Researcher: The starting design is a nanobody against the bacterial ribonuclease VapC.

The target sequence is: MAQSFFDTNVILYLLGEGPKADRAETLLAQGGVISVQVLNEALVNCRRKAKMSHEEAGEFLGAIRALCETRPLTEGTHDIGRALGTRYGFSVYDSMIVAAALEAGCETLWSEDMHDGLLVEGRLRIVNPFRPG

The nanobody sequence is: EVQLVESGGGLVQAGGSLRLSCAASGFTSGIYKDGWYRQAPGKQRVVVASIAYDGSTYYPDSVKGRFTISRDNAKNTVYLQMNSLKPEDTAVYYCAKRPLSSIFEYHWGQGTQVTVSS

Predicted starting complex, target first:
Amino acid sequence: MAQSFFDTNVILYLLGEGPKADRAETLLAQGGVISVQVLNEALVNCRRKAKMSHEEAGEFLGAIRALCETRPLTEGTHDIGRALGTRYGFSVYDSMIVAAALEAGCETLWSEDMHDGLLVEGRLRIVNPFRPG
Amino acid sequence: EVQLVESGGGLVQAGGSLRLSCAASGFTSGIYKDGWYRQAPGKQRVVVASIAYDGSTYYPDSVKGRFTISRDNAKNTVYLQMNSLKPEDTAVYYCAKRPLSSIFEYHWGQGTQVTVSS
Repeated sequence: MAQSFFDTNVILYLLGEGPKADRAETLLAQGGVISVQVLNEALVNCRRKAKMSHEEAGEFLGAIRALCETRPLTEGTHDIGRALGTRYGFSVYDSMIVAAALEAGCETLWSEDMHDGLLVEGRLRIVNPFRPG
Repeated sequence: EVQLVESGGGLVQAGGSLRLSCAASGFTSGIYKDGWYRQAPGKQRVVVASIAYDGSTYYPDSVKGRFTISRDNAKNTVYLQMNSLKPEDTAVYYCAKRPLSSIFEYHWGQGTQVTVSS
């Protein structure tokens, strides 16, 4: 089975309730890959939007780390990300997420905020899991 | 040694109201998703109200506007106010807590019967 990579907003829907939260739970229950950047962005959102303490956010991030394989950010990730930013026009942080997904060998990047359906470098499909069909 | 105890169920006429309570004990401090679920005979247990980890509330269309979930953290108690009750609301009502540290782990109460007569 090809692995899937999760963008930060997919992770954050677990904090809510409703159809998007249900969909995110289904996807994350299957496991997948994230990067340290996804953890860092989730921490910012837990602290600022959900008003969690660092300890509370750490509990959530610990649960995410138990469900997912976490990939480091390297100078190689950075170089790939800058090239992707130039080629595809991604924002800096989006380009680094896409770079990490490519390095992990994932075939799918689950993201609500990027171009749904875009095929990156002929091998990574960005898919919005929350669109109806 | 965690425990959830529901109370407030009973028999009520259609159009009436009930307030359910869910008293929690033994839970560690932290953030939990709190929910009320119901199960009619032969049916699956379904959510009717929840307070998510981020504090937002959720109601399915079948009860939206009639049911209200609330929480009193000082008393470790979660409430369900049920108004304009219909015979279709007849079910066993369960409360549940899900810890933020283990989001697929559910803790259930024993349930309380709600019967709405026509």

How does it sit?

Modeller: The structures and binding effects here are all inferred by computation, not observed. Numbering is sequential along each chain, with no antibody scheme. In CDR1, binder K33 forms salt bridges with target E17 and E25. In CDR2, binder Y53 and D54 make backbone-to-backbone hydrogen bonds with target L15. In CDR3, binder R98 pairs with target E25, while binder L100, I103 and F104 cover a largely nonpolar surface including target L14, M52, F60 and L67.

Researcher: What does R98K do in CDR3?

Modeller: It is predicted to destabilize the complex strongly. Lysine keeps the salt bridge to target E25, but binder K33 loses its own bridge to that glutamate, and binder I103 leaves target L14. Arginine's broader charged group may organize this region in a way lysine cannot.

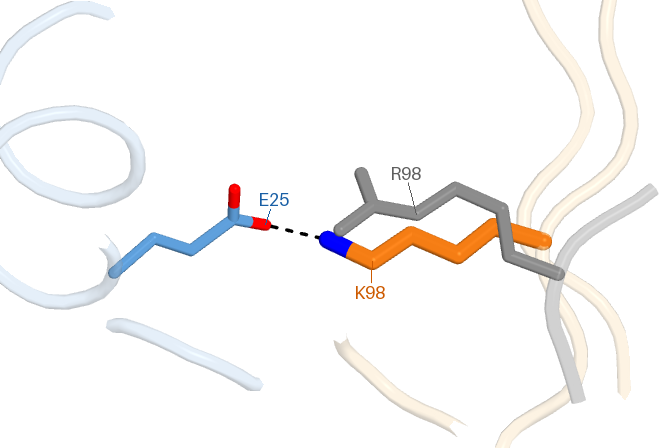
R98K beside target E25, with the old side chain gray, the new one orange and the target blue. Throughout, dashed lines are the polar contacts of just the one model drawn; a bond that most other predictions lack is treated as absent in the text.

Researcher: And L100I, in the same loop?

Modeller: The predicted effect is positive, and this mutant becomes the working design. Both isomers rest against target M52 and F60, natural partners for a nonpolar side chain, so the contacts do not explain the gain.

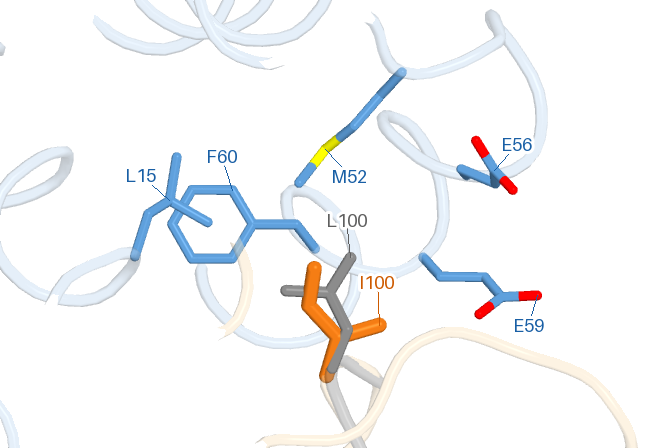
L100I with target M52, E56, E59 and F60.

Researcher: What about A52F in CDR2?

Modeller: It is predicted to be very harmful. Alanine fits against target G16, whereas the mutant cannot be placed reliably on the target. There is probably too little room for a ring so close to that loop.

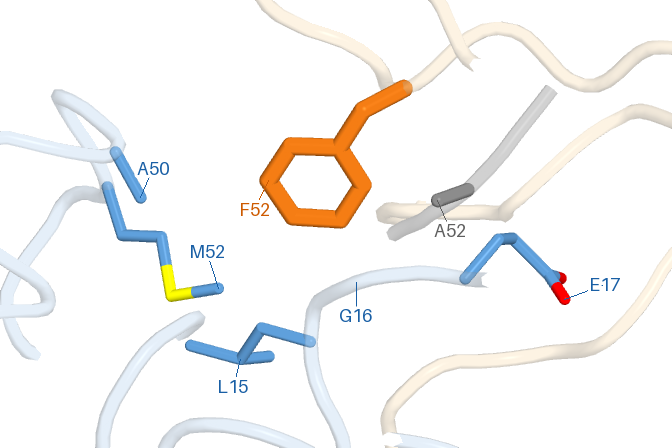
A52F near target L15, G16 and E17.

Researcher: Suppose Y53V in CDR2 comes with F104R in CDR3?

Modeller: The predicted effect is strongly negative, and no dependable binding arrangement emerges. In the working design, binder Y53 lies against target L15, and binder F104 against target E25, L28, A29 and L67. Removing both rings and putting a charge on a mostly nonpolar patch could be costly, though the two changes cannot be separated.

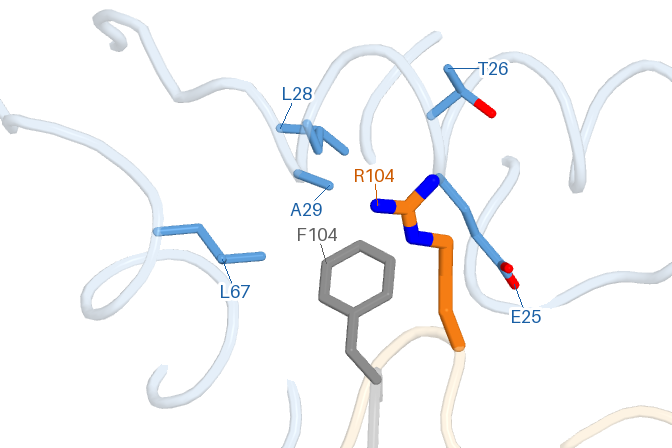
F104R with target E25, L28, A29 and L67.

Researcher: How do the CDR3 changes S101T and I103L fare?

Modeller: Together they are predicted to destabilize the complex greatly. Serine only grazes target E59 and A63, while threonine settles against E59. Binder residue 103 trades target L14 and L67 for F60 and A63. Packing also disappears between binder K33 and target E17, and between binder I100 and target M52, suggesting that the disturbance spreads.

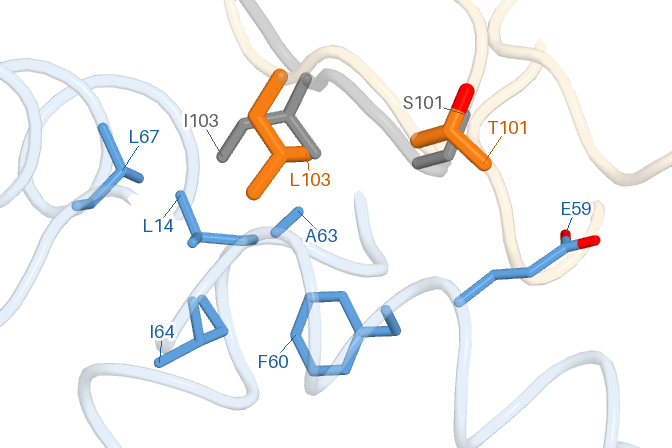
I103L and S101T among target L14, E59, F60, A63 and L67.

Researcher: What happens with D54S in CDR2 and S101G in CDR3?

Modeller: This pair is predicted to be very harmful. Binder S54 keeps the backbone bond to target L15 and adds another hydrogen bond to its backbone, but stops packing against it. Glycine, like serine, hardly reaches target E59 and A63. Binder S50 also loses its hydrogen bond to target E17. These losses, or a more flexible CDR3, may outweigh the new bond.

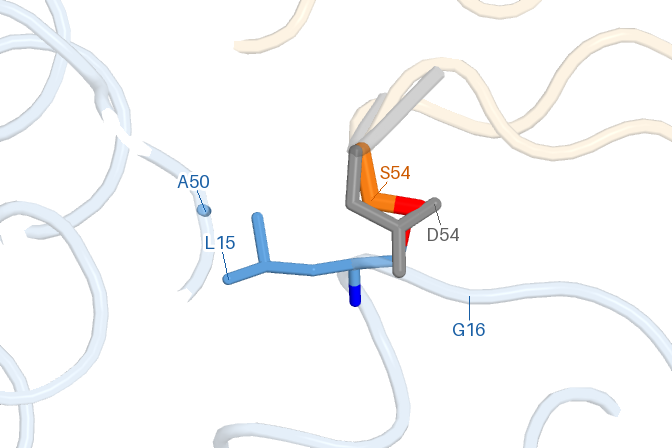
D54S beside target L15, G16 and A50.

Researcher: And Y58A in CDR2 with S102G in CDR3?

Modeller: The predicted effect is negative. Tyrosine covers target E17 and G18, whereas alanine only brushes E17, and glycine gives up serine's faint contact with target A63. Binder K33 loses its packing and salt bridge with target E17, and binder I100 leaves target M52. CDR1 gains contacts with target E59 and F60, apparently too little to compensate.

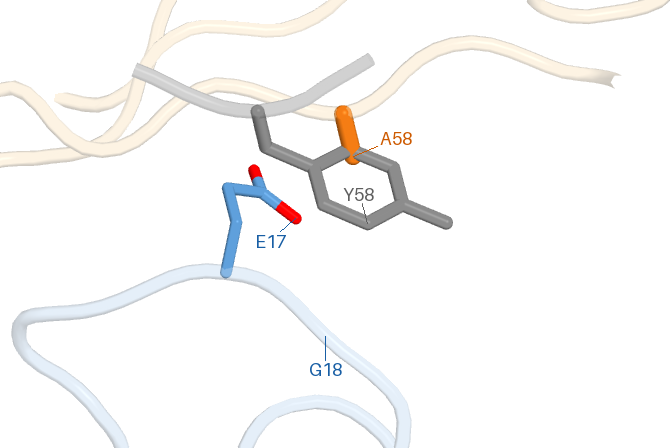
Y58A beside target E17 and G18.

Researcher: What does A52G do in CDR2?

Modeller: It is predicted to be harmless, with no clear gain, so the working design keeps alanine. Packing against target G16 fades to a light touch on L15 and G16, while binder K33 gains a hydrogen bond to the backbone of target L14. Alongside A52F, this suggests that being small is what matters here.

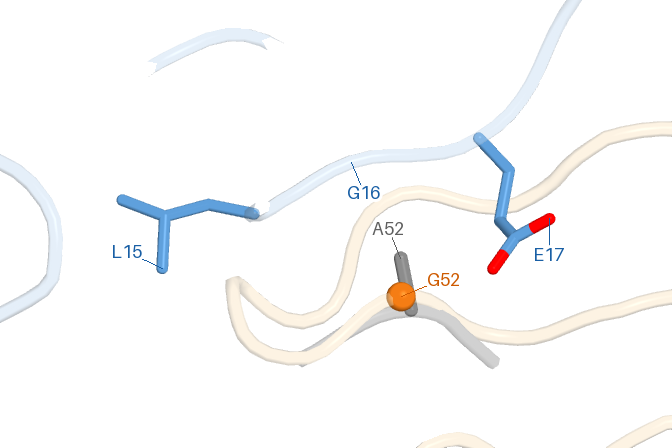
A52G with target L15, G16 and E17.

Researcher: How about Y53F in CDR2 with S102M in CDR3?

Modeller: That mutant is predicted to destabilize the complex strongly. Phenylalanine preserves tyrosine's backbone bond and packing with target L15. Methionine finds no lasting partner where serine skims target A63, and binder I100 loses target M52. Such modest differences do not readily explain so large a penalty.

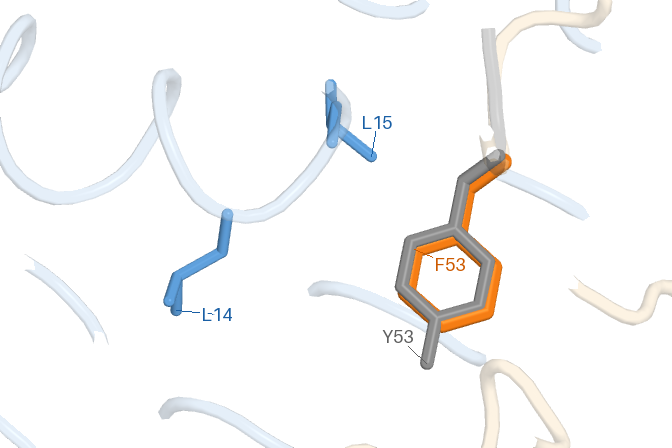
Y53F next to target L14 and L15.

Researcher: What if Y53F is paired with I100L?

Modeller: The predicted effect is again strongly negative. Binder F53 still leans on target L15 but loses the backbone bond, and binder L100 keeps target F60 without M52. Two poor mutants share Y53F, which casts suspicion on removing the hydroxyl, but neither isolates that change.

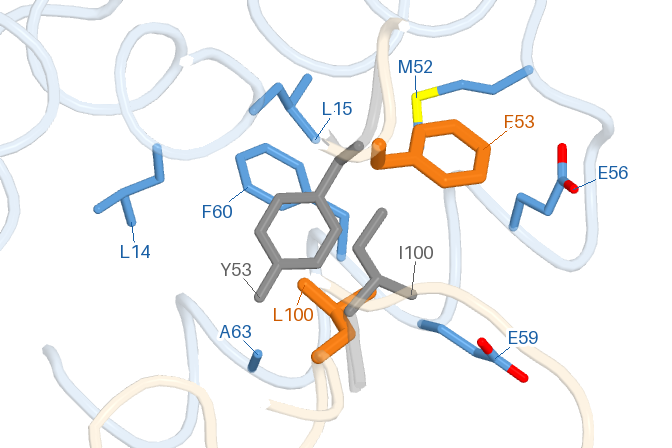
I100L and Y53F with target L15, M52 and F60.

Researcher: What comes of D54W in CDR2 and S101F in CDR3?

Modeller: They are predicted to be very harmful together. Tryptophan spreads over target L15, M52 and F60. Phenylalanine, replacing a scarcely engaged serine, reaches target L14, E25 and L67. But the nanobody shifts: binder residues 53 and 54 both lose their backbone bonds to target L15, and binder I31 leaves target E56. The extra nonpolar contact seems to come at the expense of backbone alignment.

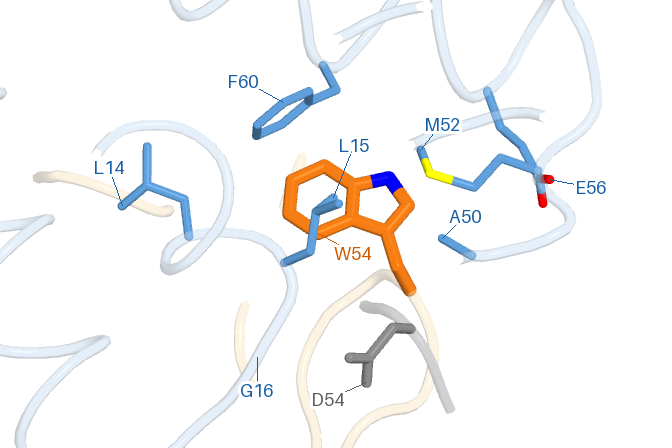
D54W among target L15, M52 and F60.

Researcher: And Y32L in CDR1 with S102T in CDR3?

Modeller: This pair is predicted to stabilize the complex, and both changes enter the working design. Tyrosine has no stable target contact, whereas leucine nestles against target L15, a good nonpolar match. Threonine, like serine, only grazes target A63. Binder Y53 takes over packing against target M52 and E56 from binder I31 and gains a hydrogen bond to that glutamate, while binder S50 loses packing with target E17. Leucine looks the likelier contributor, but its effect is not isolated.

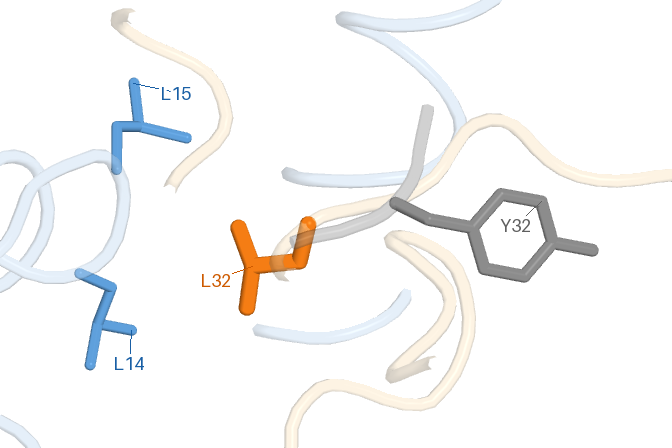
Y32L beside target L14 and L15.

Researcher: From there, what about D34S in CDR1 with I100L in CDR3?

Modeller: The combination is predicted to be helpful and becomes the working design. Neither aspartate nor serine at 34 holds a target contact. Binder I100 lies against target E56, E59 and F60, while leucine lies against target M52, E56 and F60. Binder A52 also gains target E17. Since isoleucine is preferred in the starting design, either the altered surroundings now suit leucine or D34S indirectly outweighs its cost.

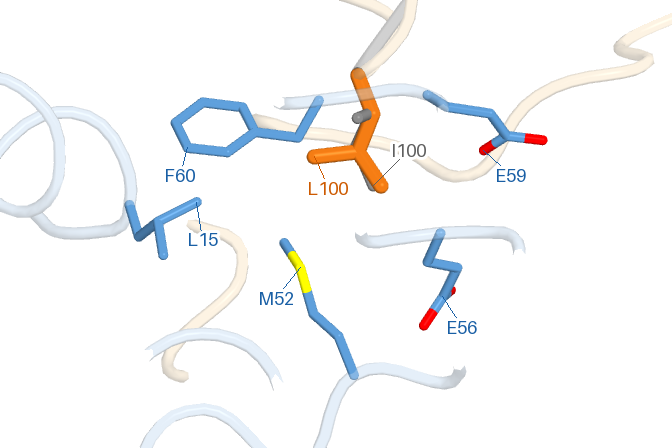
I100L with target M52, E56, E59 and F60.

Researcher: How do Y53L and D54T fare in CDR2?

Modeller: They are predicted to destabilize the complex. Tyrosine contacts target A50, M52 and E56, with hydrogen bonds to E56 and the L15 backbone; leucine retains only M52. Threonine still touches target L15 and hydrogen-bonds to it, but no longer backbone to backbone. Binder K33 loses its bridge to target E17, and binder I103 exchanges target L14 and A63 for L67. The thinner polar network may account for the decline.

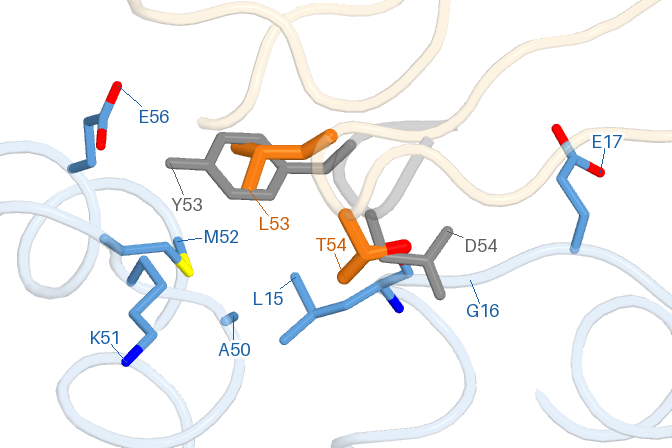
Y53L and D54T with target L15, A50, M52 and E56.

Researcher: What about S56V in CDR2 with R98E in CDR3?

Modeller: The predicted effect is strongly negative, and the mutant's placement is uncertain. Binder S56 hydrogen-bonds to the backbone of target E17, and valine lacks its hydroxyl. Glutamate at 98 would face target E25 with a like charge in place of a salt bridge. Repulsion is plausible, though either change could contribute.

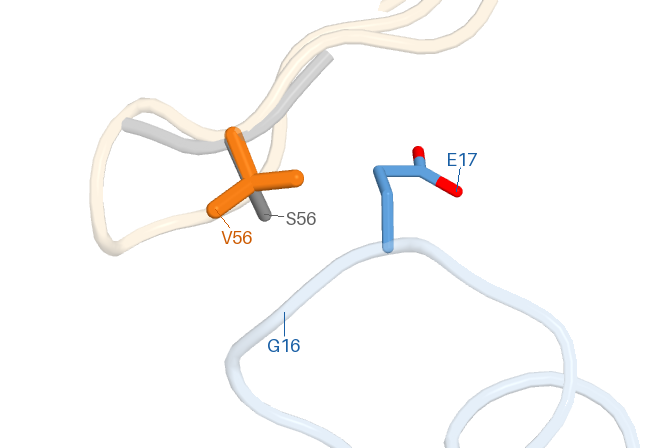
S56V, laid onto the earlier design's pose, near target G16 and E17.

Researcher: And A52N with D54F, both in CDR2?

Modeller: This mutant is predicted to be very harmful. Asparagine keeps target E17 and bonds to the L15 backbone, but gives up G16. Phenylalanine contacts target L15 and A50. Meanwhile, binder residues 53 and 54 lose their backbone bonds to target L15, binder S56 loses its bond to target E17, and binder I103 moves from target L14 to L67. Added bulk probably pushes CDR2 out of alignment.

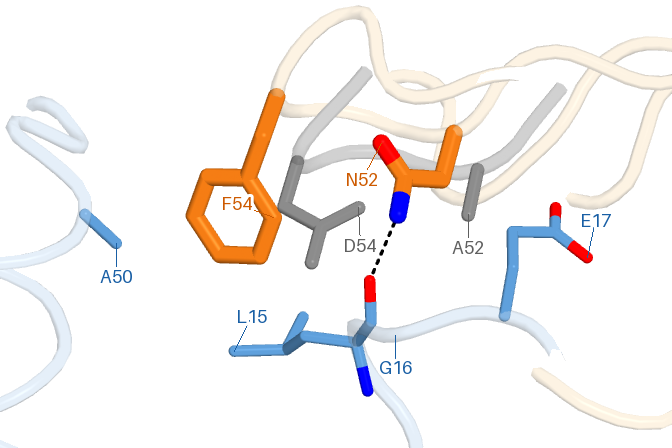
A52N and D54F with target L15, G16, E17 and A50.

Researcher: Which design comes out best overall?

Modeller: The working design carrying Y32L, D34S and S102T, with position 100 back at leucine. It is predicted to form a much more stable complex than the starting design, and its interface is modelled with confidence.

Its sequence is: EVQLVESGGGLVQAGGSLRLSCAASGFTSGILKSGWYRQAPGKQRVVVASIAYDGSTYYPDSVKGRFTISRDNAKNTVYLQMNSLKPEDTAVYYCAKRPLSTIFEYHWGQGTQVTVSS

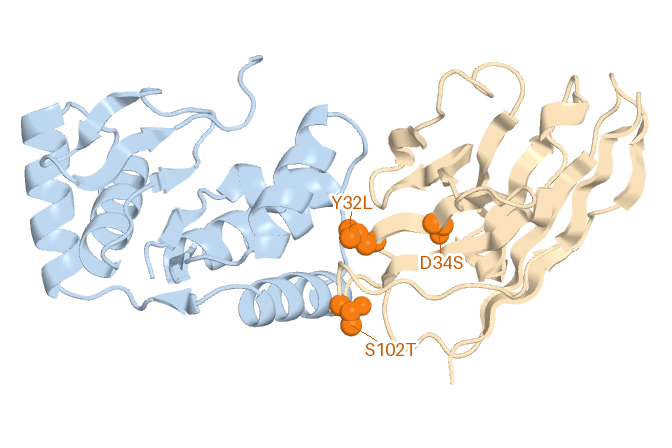
The final complex, with the target pale blue, the binder pale orange and the side chains changed by Y32L, D34S and S102T as orange spheres.

Researcher: What does this target want from a binder?

Modeller: The predictions favor a CDR2 that follows target L15 to E17 closely, with a small residue at binder position 52, backbone bonds from Y53 and D54, hydrogen bonds from S50 and S56, and packing from Y58. Binder Y53 also reaches target M52 and E56, while binder L32 adds nonpolar contact with target L15.

They favor positive charges facing target E17 and E25, supplied by binder K33 and specifically arginine at 98. Nonpolar side chains at binder positions 100, 103 and 104 cover the patch around target L14, M52, F60 and L67, and the choice between leucine and isoleucine at 100 may depend on context.

They disfavor bulk at binder position 52. With less certainty, because those changes come in pairs, they also disfavor large rings at 54, an acid at 98, and replacing Y53, Y58 or F104. New contacts are not predicted to pay off when they cost the backbone pairing with target L15.